The target is a DsrE family protein from a Xanthomonadales bacterium.

Target sequence: MKALIFVTENHLSANVQWQYDRVMALLSYDYDVSLVFMNEGVSQLQSKMWNILGLMEVNQVYVFESGNELNTRLEYEVITISEIKELIAQVDIVI

Starting minibinder: SEQEEKFEKLLEKIEELKEYGKKNPEEAVELLLELARAWARVLGSPKAAKRLIEIAEEVLKEVNS

All structures here are computer models, and the effects on binding are predicted from them rather than measured.

## Mutant 1: K13→R

K13, on the binder's first helix, forms a salt bridge with the target's D30. What happens when K13→R offers the same charge on a broader side chain?

The replacement is expected to reduce affinity, so the starting design remains the parent, the best design so far. The mutant cannot be placed reliably on the target, leaving no contacts to explain the loss.

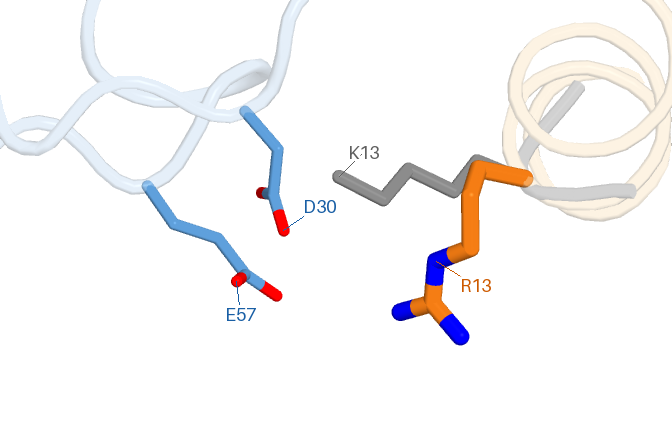
K13→R near the target's D30 and E57, with the old side chain in gray, the new one in orange and target residues in blue. These views use one predicted model apiece and draw its polar contacts as dashes; some don't hold up in repeat predictions, and the text doesn't count them.

## Mutant 2: L35→K, R37→P, R41→E

On the binder's second helix, L35 rests against the target's M24, R37 touches its Q17, and both R37 and R41 form salt bridges with its D21. How do L35→K, R37→P and R41→E fare together?

They are expected to reduce affinity sharply and are dropped. Any of them could be responsible: lysine brings charge to a hydrophobic contact, proline tends to break helices, and glutamate may repel D21.

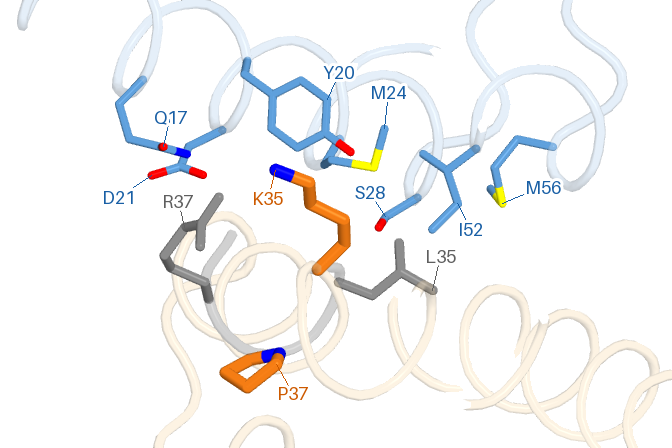
L35→K and R37→P amid target residues including Q17, D21 and M24.

## Mutant 3: L17→K

The binder's L17, on the first helix, has no consistent contact with the target. Does adding a charge with L17→K matter?

It is expected to reduce affinity, and the parent stays. The bound position is uncertain, but leucine may provide packing within the binder that lysine, in this setting, does not make up for.

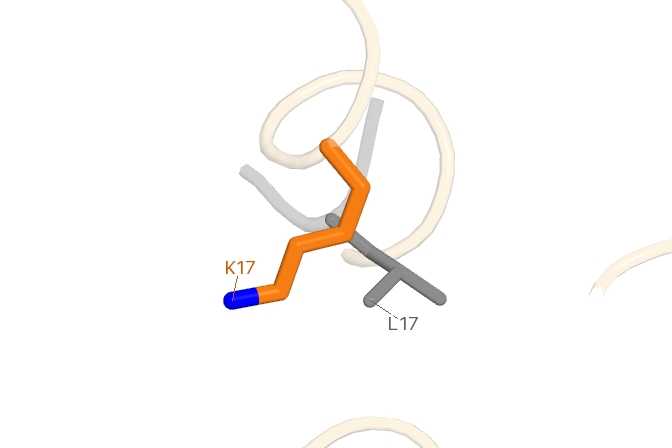
L17→K, with no target residue near enough to show.

## Mutant 4: L31→M

From the second helix, L31 nestles against the target's I52, L55 and M56. Can another hydrophobic side chain, L31→M, do the same job?

Methionine is expected to reduce affinity greatly, so leucine is kept. No dependable complex emerges, though a plausible reading is that this patch suits branched leucine better than a longer, more flexible chain.

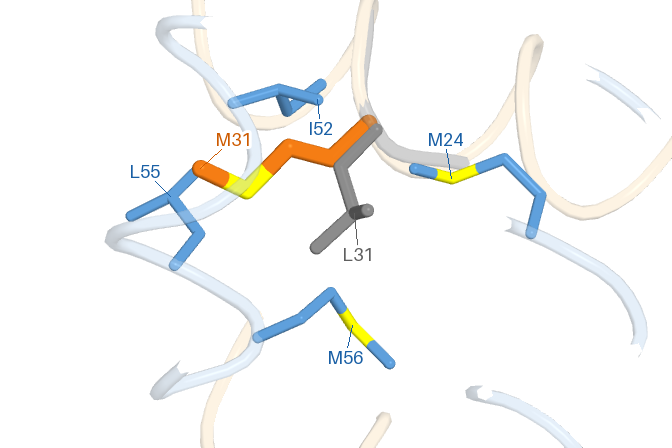
L31→M beside the target's M24, I52, L55 and M56.

## Mutant 5: Q3→E

Near the start of the first helix, Q3 only grazes the target's Y29. What does the negative charge of Q3→E do?

This replacement is expected to reduce affinity and is set aside. Its contacts are uncertain, but glutamate may sit poorly beside an aromatic ring or among the binder's acidic E2, E4 and E5.

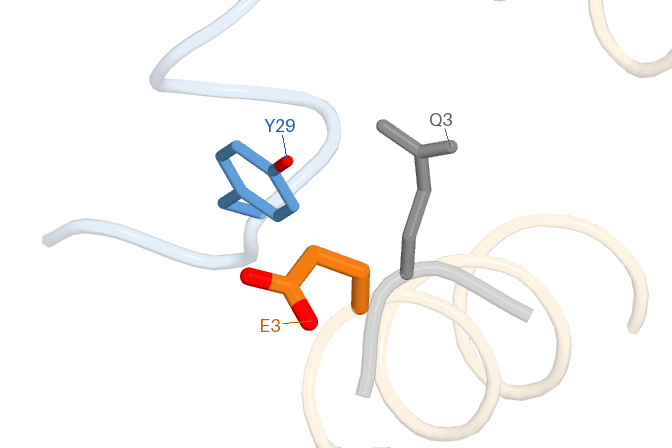
Q3→E near the target's Y29.

## Mutant 6: Q3→R

What if the same glutamine, with its faint contact to the target's Y29, takes a positive charge through Q3→R?

Affinity is expected to stay about the same, and the parent keeps Q3. Arginine does lie against Y29, as it often does with aromatic rings, but this added contact appears to be worth little.

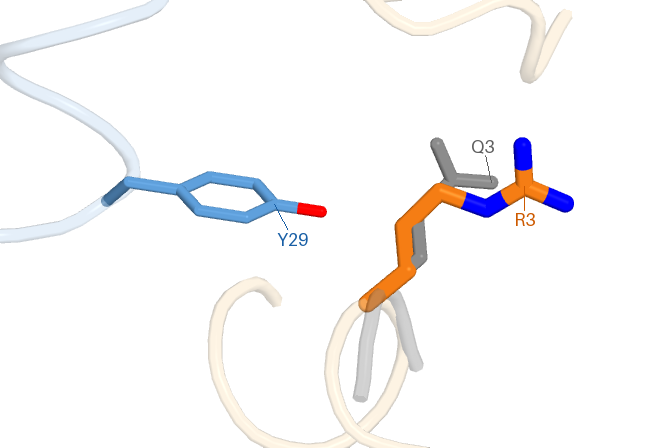
Q3→R near the target's Y29.

## Mutant 7: L10→I

L10, on the first helix, leans on the target's S28. Is its isomer, introduced by L10→I, interchangeable with it?

The swap is expected to reduce affinity steeply and is not kept. There is no reliable interface to inspect, but isoleucine branches nearer the backbone, which may disturb both the helix and the local fit.

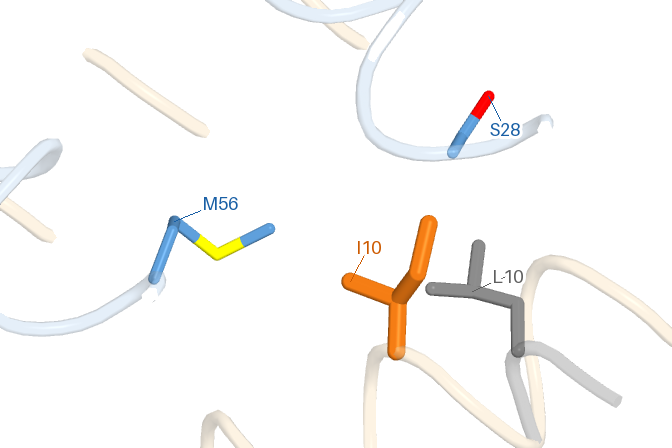
L10→I with the target's S28 and M56.

## Mutant 8: E34→K

E34, on the second helix, touches the target's Y20 and lies near its D21, which is also negative. What follows from reversing the charge with E34→K?

This is expected to enhance affinity greatly, and the mutant becomes the parent. K34 keeps the contact with the target's Y20, adds a hydrogen bond to it and reaches M24. Relief from repulsion by D21 probably combines with these contacts to give the gain.

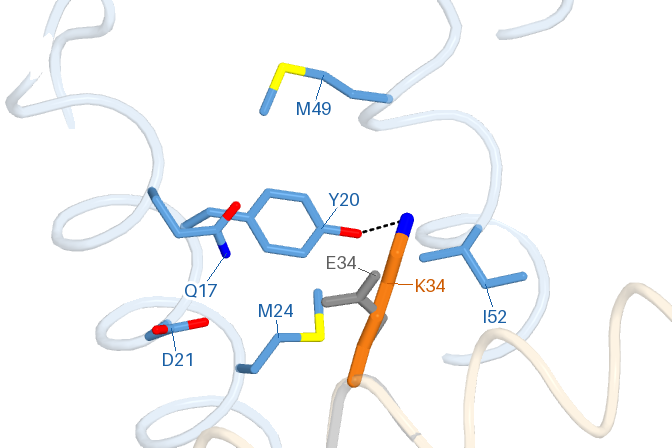
E34→K among target residues including Y20, D21 and M24.

## Mutant 9: E30→D, L35→I, R37→L

Along the second helix, E30 meets the target's I52, L35 its M24, and R37 its Q17 and D21. How does the new parent respond to E30→D, L35→I and R37→L?

The trio is expected to reduce affinity severely and is discarded. Leucine cannot keep R37's salt bridge with D21, aspartate has a shorter reach, and isoleucine has a different shape. Their effects cannot be separated here.

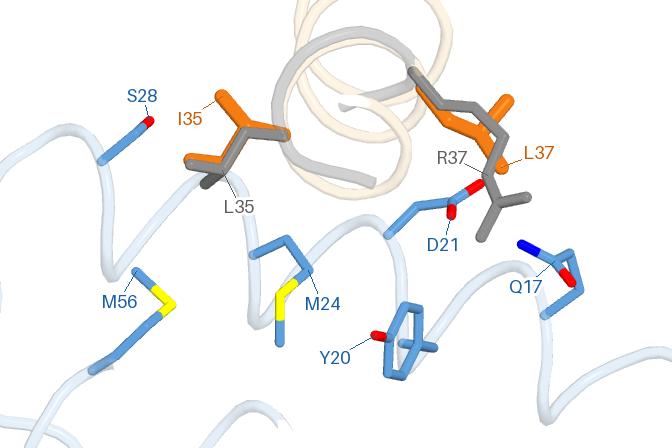
R37→L and L35→I facing target residues including Q17, D21 and M24.

## Mutant 10: K13→R, L17→K, Y20→F

On the parent's first helix, K13 pairs with the target's D30, L17 now brushes the target's L55, and the binder's Y20 rests on that same leucine. What comes of combining K13→R, L17→K and Y20→F?

Together they are expected to enhance affinity, and all three enter the parent. R13 keeps the D30 salt bridge and hydrogen bonds to the target's backbone at L27 and S28. K17 forms a salt bridge with the target's E57, while the binder's E16 no longer sits near that like charge. F20 still rests on L55.

Better charge matching is a likely contributor. Yet K13→R and L17→K were each unfavorable alone in the starting design, so they may depend on each other, on F20 or on K34. No single replacement earns the credit.

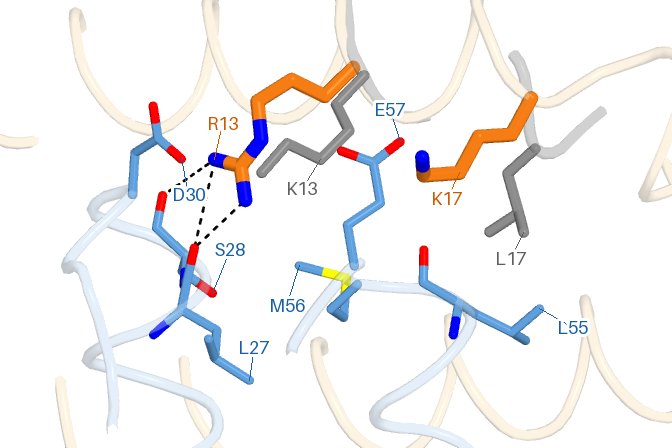
K13→R and L17→K with target residues including L27, S28, D30 and E57.

## Mutant 11: Q3→M, E30→M, L33→K

The binder's Q3 skims the target's Y29. On the second helix, E30 contacts the target's I52, while L33 has no regular partner across the interface. What do Q3→M, E30→M and L33→K do jointly?

They are expected to reduce affinity substantially, leaving the parent unchanged. With three replacements and no trustworthy bound arrangement, this mutant alone cannot reveal the cause.

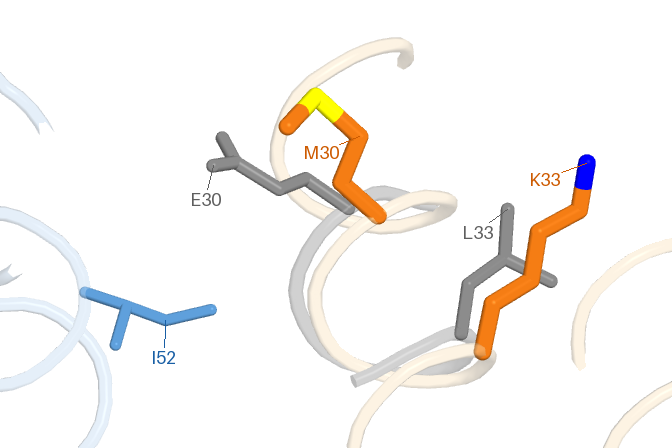
E30→M and L33→K with the target's I52.

## Mutant 12: E30→M

The binder's charged E30 lies against the target's hydrophobic I52. How does E30→M fare alone?

It is expected to reduce affinity strongly, so glutamate stays. The contacts offer no explanation. Since the mutant carrying aspartate here also lost ground, glutamate's length and charge may both matter, although aspartate was never tried alone.

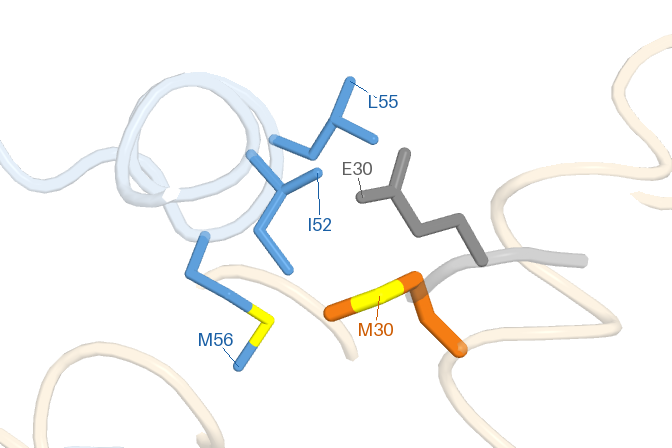
E30→M near the target's I52, L55 and M56.

## Mutant 13: L60→E

L60 belongs to the binder's third helix and makes no lasting contact with the target. Is there room for a charge, through L60→E?

The replacement is expected to reduce affinity by a wide margin and is rejected. Leucine probably helps hold the helices together, and a charge in its place could unsettle the fold that presents the interface.

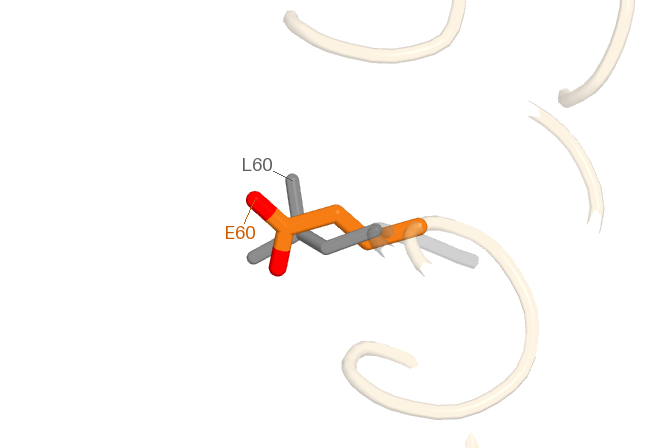
L60→E, with no target residue close enough to draw.

## Mutant 14: A28→M

The small A28, on the binder's second helix, also lacks a steady target partner. What does the extra bulk of A28→M bring?

It is expected to enhance affinity, and this mutant takes over as parent. M28 makes no consistent target contact either, so direct interactions do not explain the gain. It may improve packing within the binder.

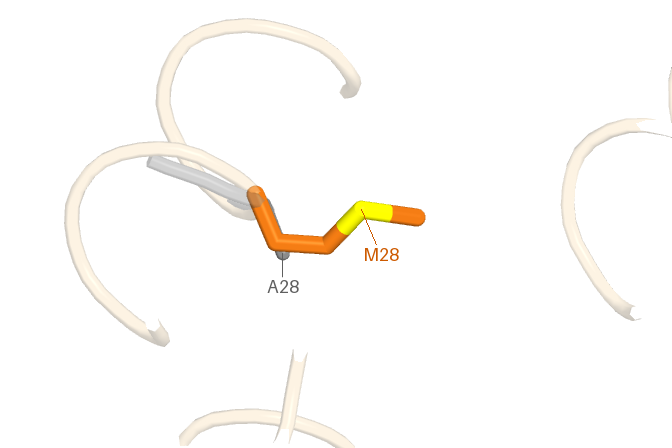
A28→M, with no target residue in range.

## Mutant 15: Q3→M

The binder's Q3 still makes only glancing contact with the target's Y29. Does Q3→M have an effect by itself?

Expected affinity hardly moves, and glutamine is retained. Methionine touches Y29 just as lightly, suggesting that a hydrophobic side chain has little to gain here.

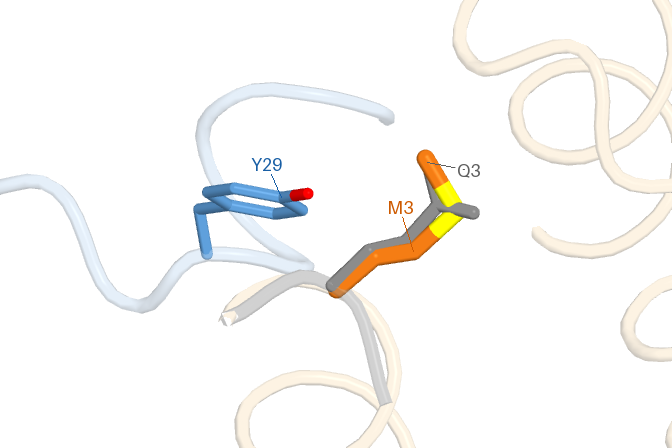
Q3→M beside the target's Y29.

## Mutant 16: L33→K

L33 lies on the binder's second helix without steadily engaging the target. What happens with L33→K alone?

Lysine is expected to reduce affinity drastically, and the parent stands. The complex cannot be modelled with confidence, but as with L60, the leucine may support the binder's own fold.

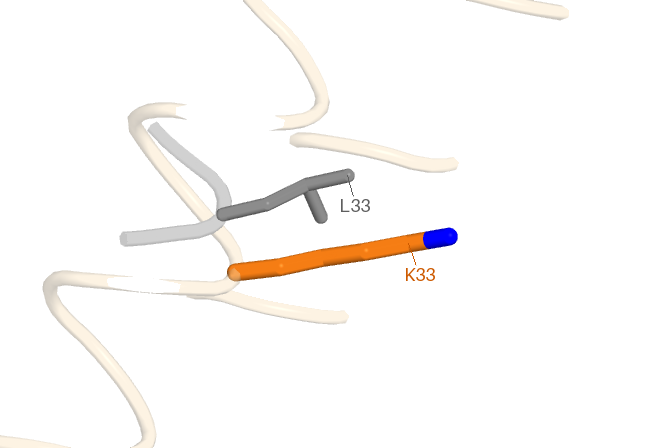
L33→K, with no target residue near enough to appear.

## Mutant 17: I55→L

The binder's I55, on the third helix, has no persistent target contact. Does moving its branch point with I55→L make a difference?

Affinity is expected to be essentially unchanged, so I55 stays. The new leucine gains no target partner, and the binder's L31 loses contact with the target's I52, a shift that seems to be tolerated.

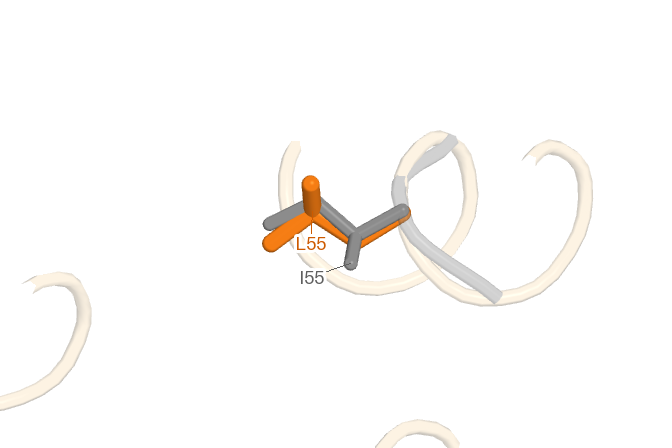
I55→L in the binder, with no target residue close by.

## Mutant 18: E2→I

E2, at the tip of the binder's first helix, makes no sustained contact with the target. What results from trading its charge for a hydrophobic group with E2→I?

This is expected to leave affinity much as it was, and it is not adopted. Isoleucine finds no steady partner either, probably because this position lies outside the interface.

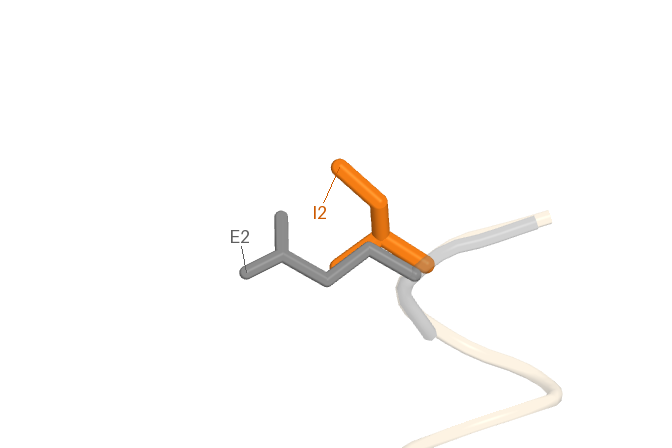
E2→I, with no target residue within drawing distance.

## What the target favors

The best design carries K13→R, L17→K, Y20→F, A28→M and E34→K. Its interface is modelled with confidence, and these replacements together are expected to enhance affinity greatly over the start.

Final sequence: SEQEEKFEKLLERIEEKKEFGKKNPEEMVELLLKLARAWARVLGSPKAAKRLIEIAEEVLKEVNS

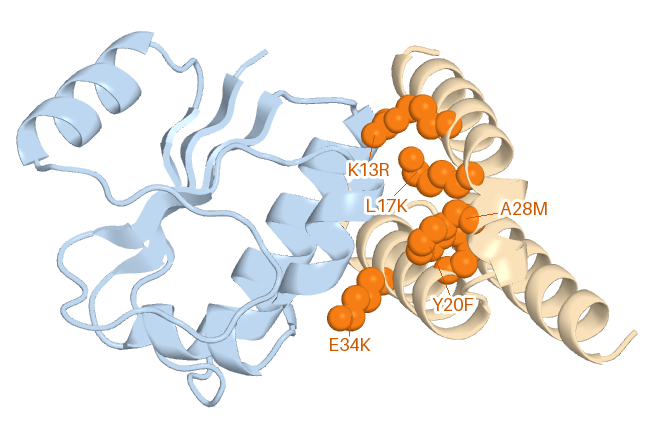
The whole final complex, with the target in pale blue, the binder in pale orange and side chains that differ from the start as orange spheres.

The predictions favor a closely fitted hydrophobic face, largely on the binder's second helix. L31 covers the target's I52, L55 and M56, with the binder's F20 also on L55. The binder's L35, A38, V42 and L43 line the target helix around M24 and A25. Its L10 and W39 meet the target's S28, with W39 supplying a hydrogen bond and joining K6 against the target's Y29.

Around that face, they favor complementary charges: the binder's R13, K17, R37 and E27 pair with the target's D30, E57, D21 and R73, respectively. R13 and K17 are favored only as a set with F20, in a parent carrying K34. The clearest single gain comes from lysine at binder position 34, against the target's Y20. The models also prefer glutamate at binder position 30 and methionine at 28.

The predictions argue against acidic side chains near the target's D21 or at binder position 3, against even the conservative L10→I and L31→M, and against charges in place of the binder's L33 and L60, which probably support the fold behind the interface.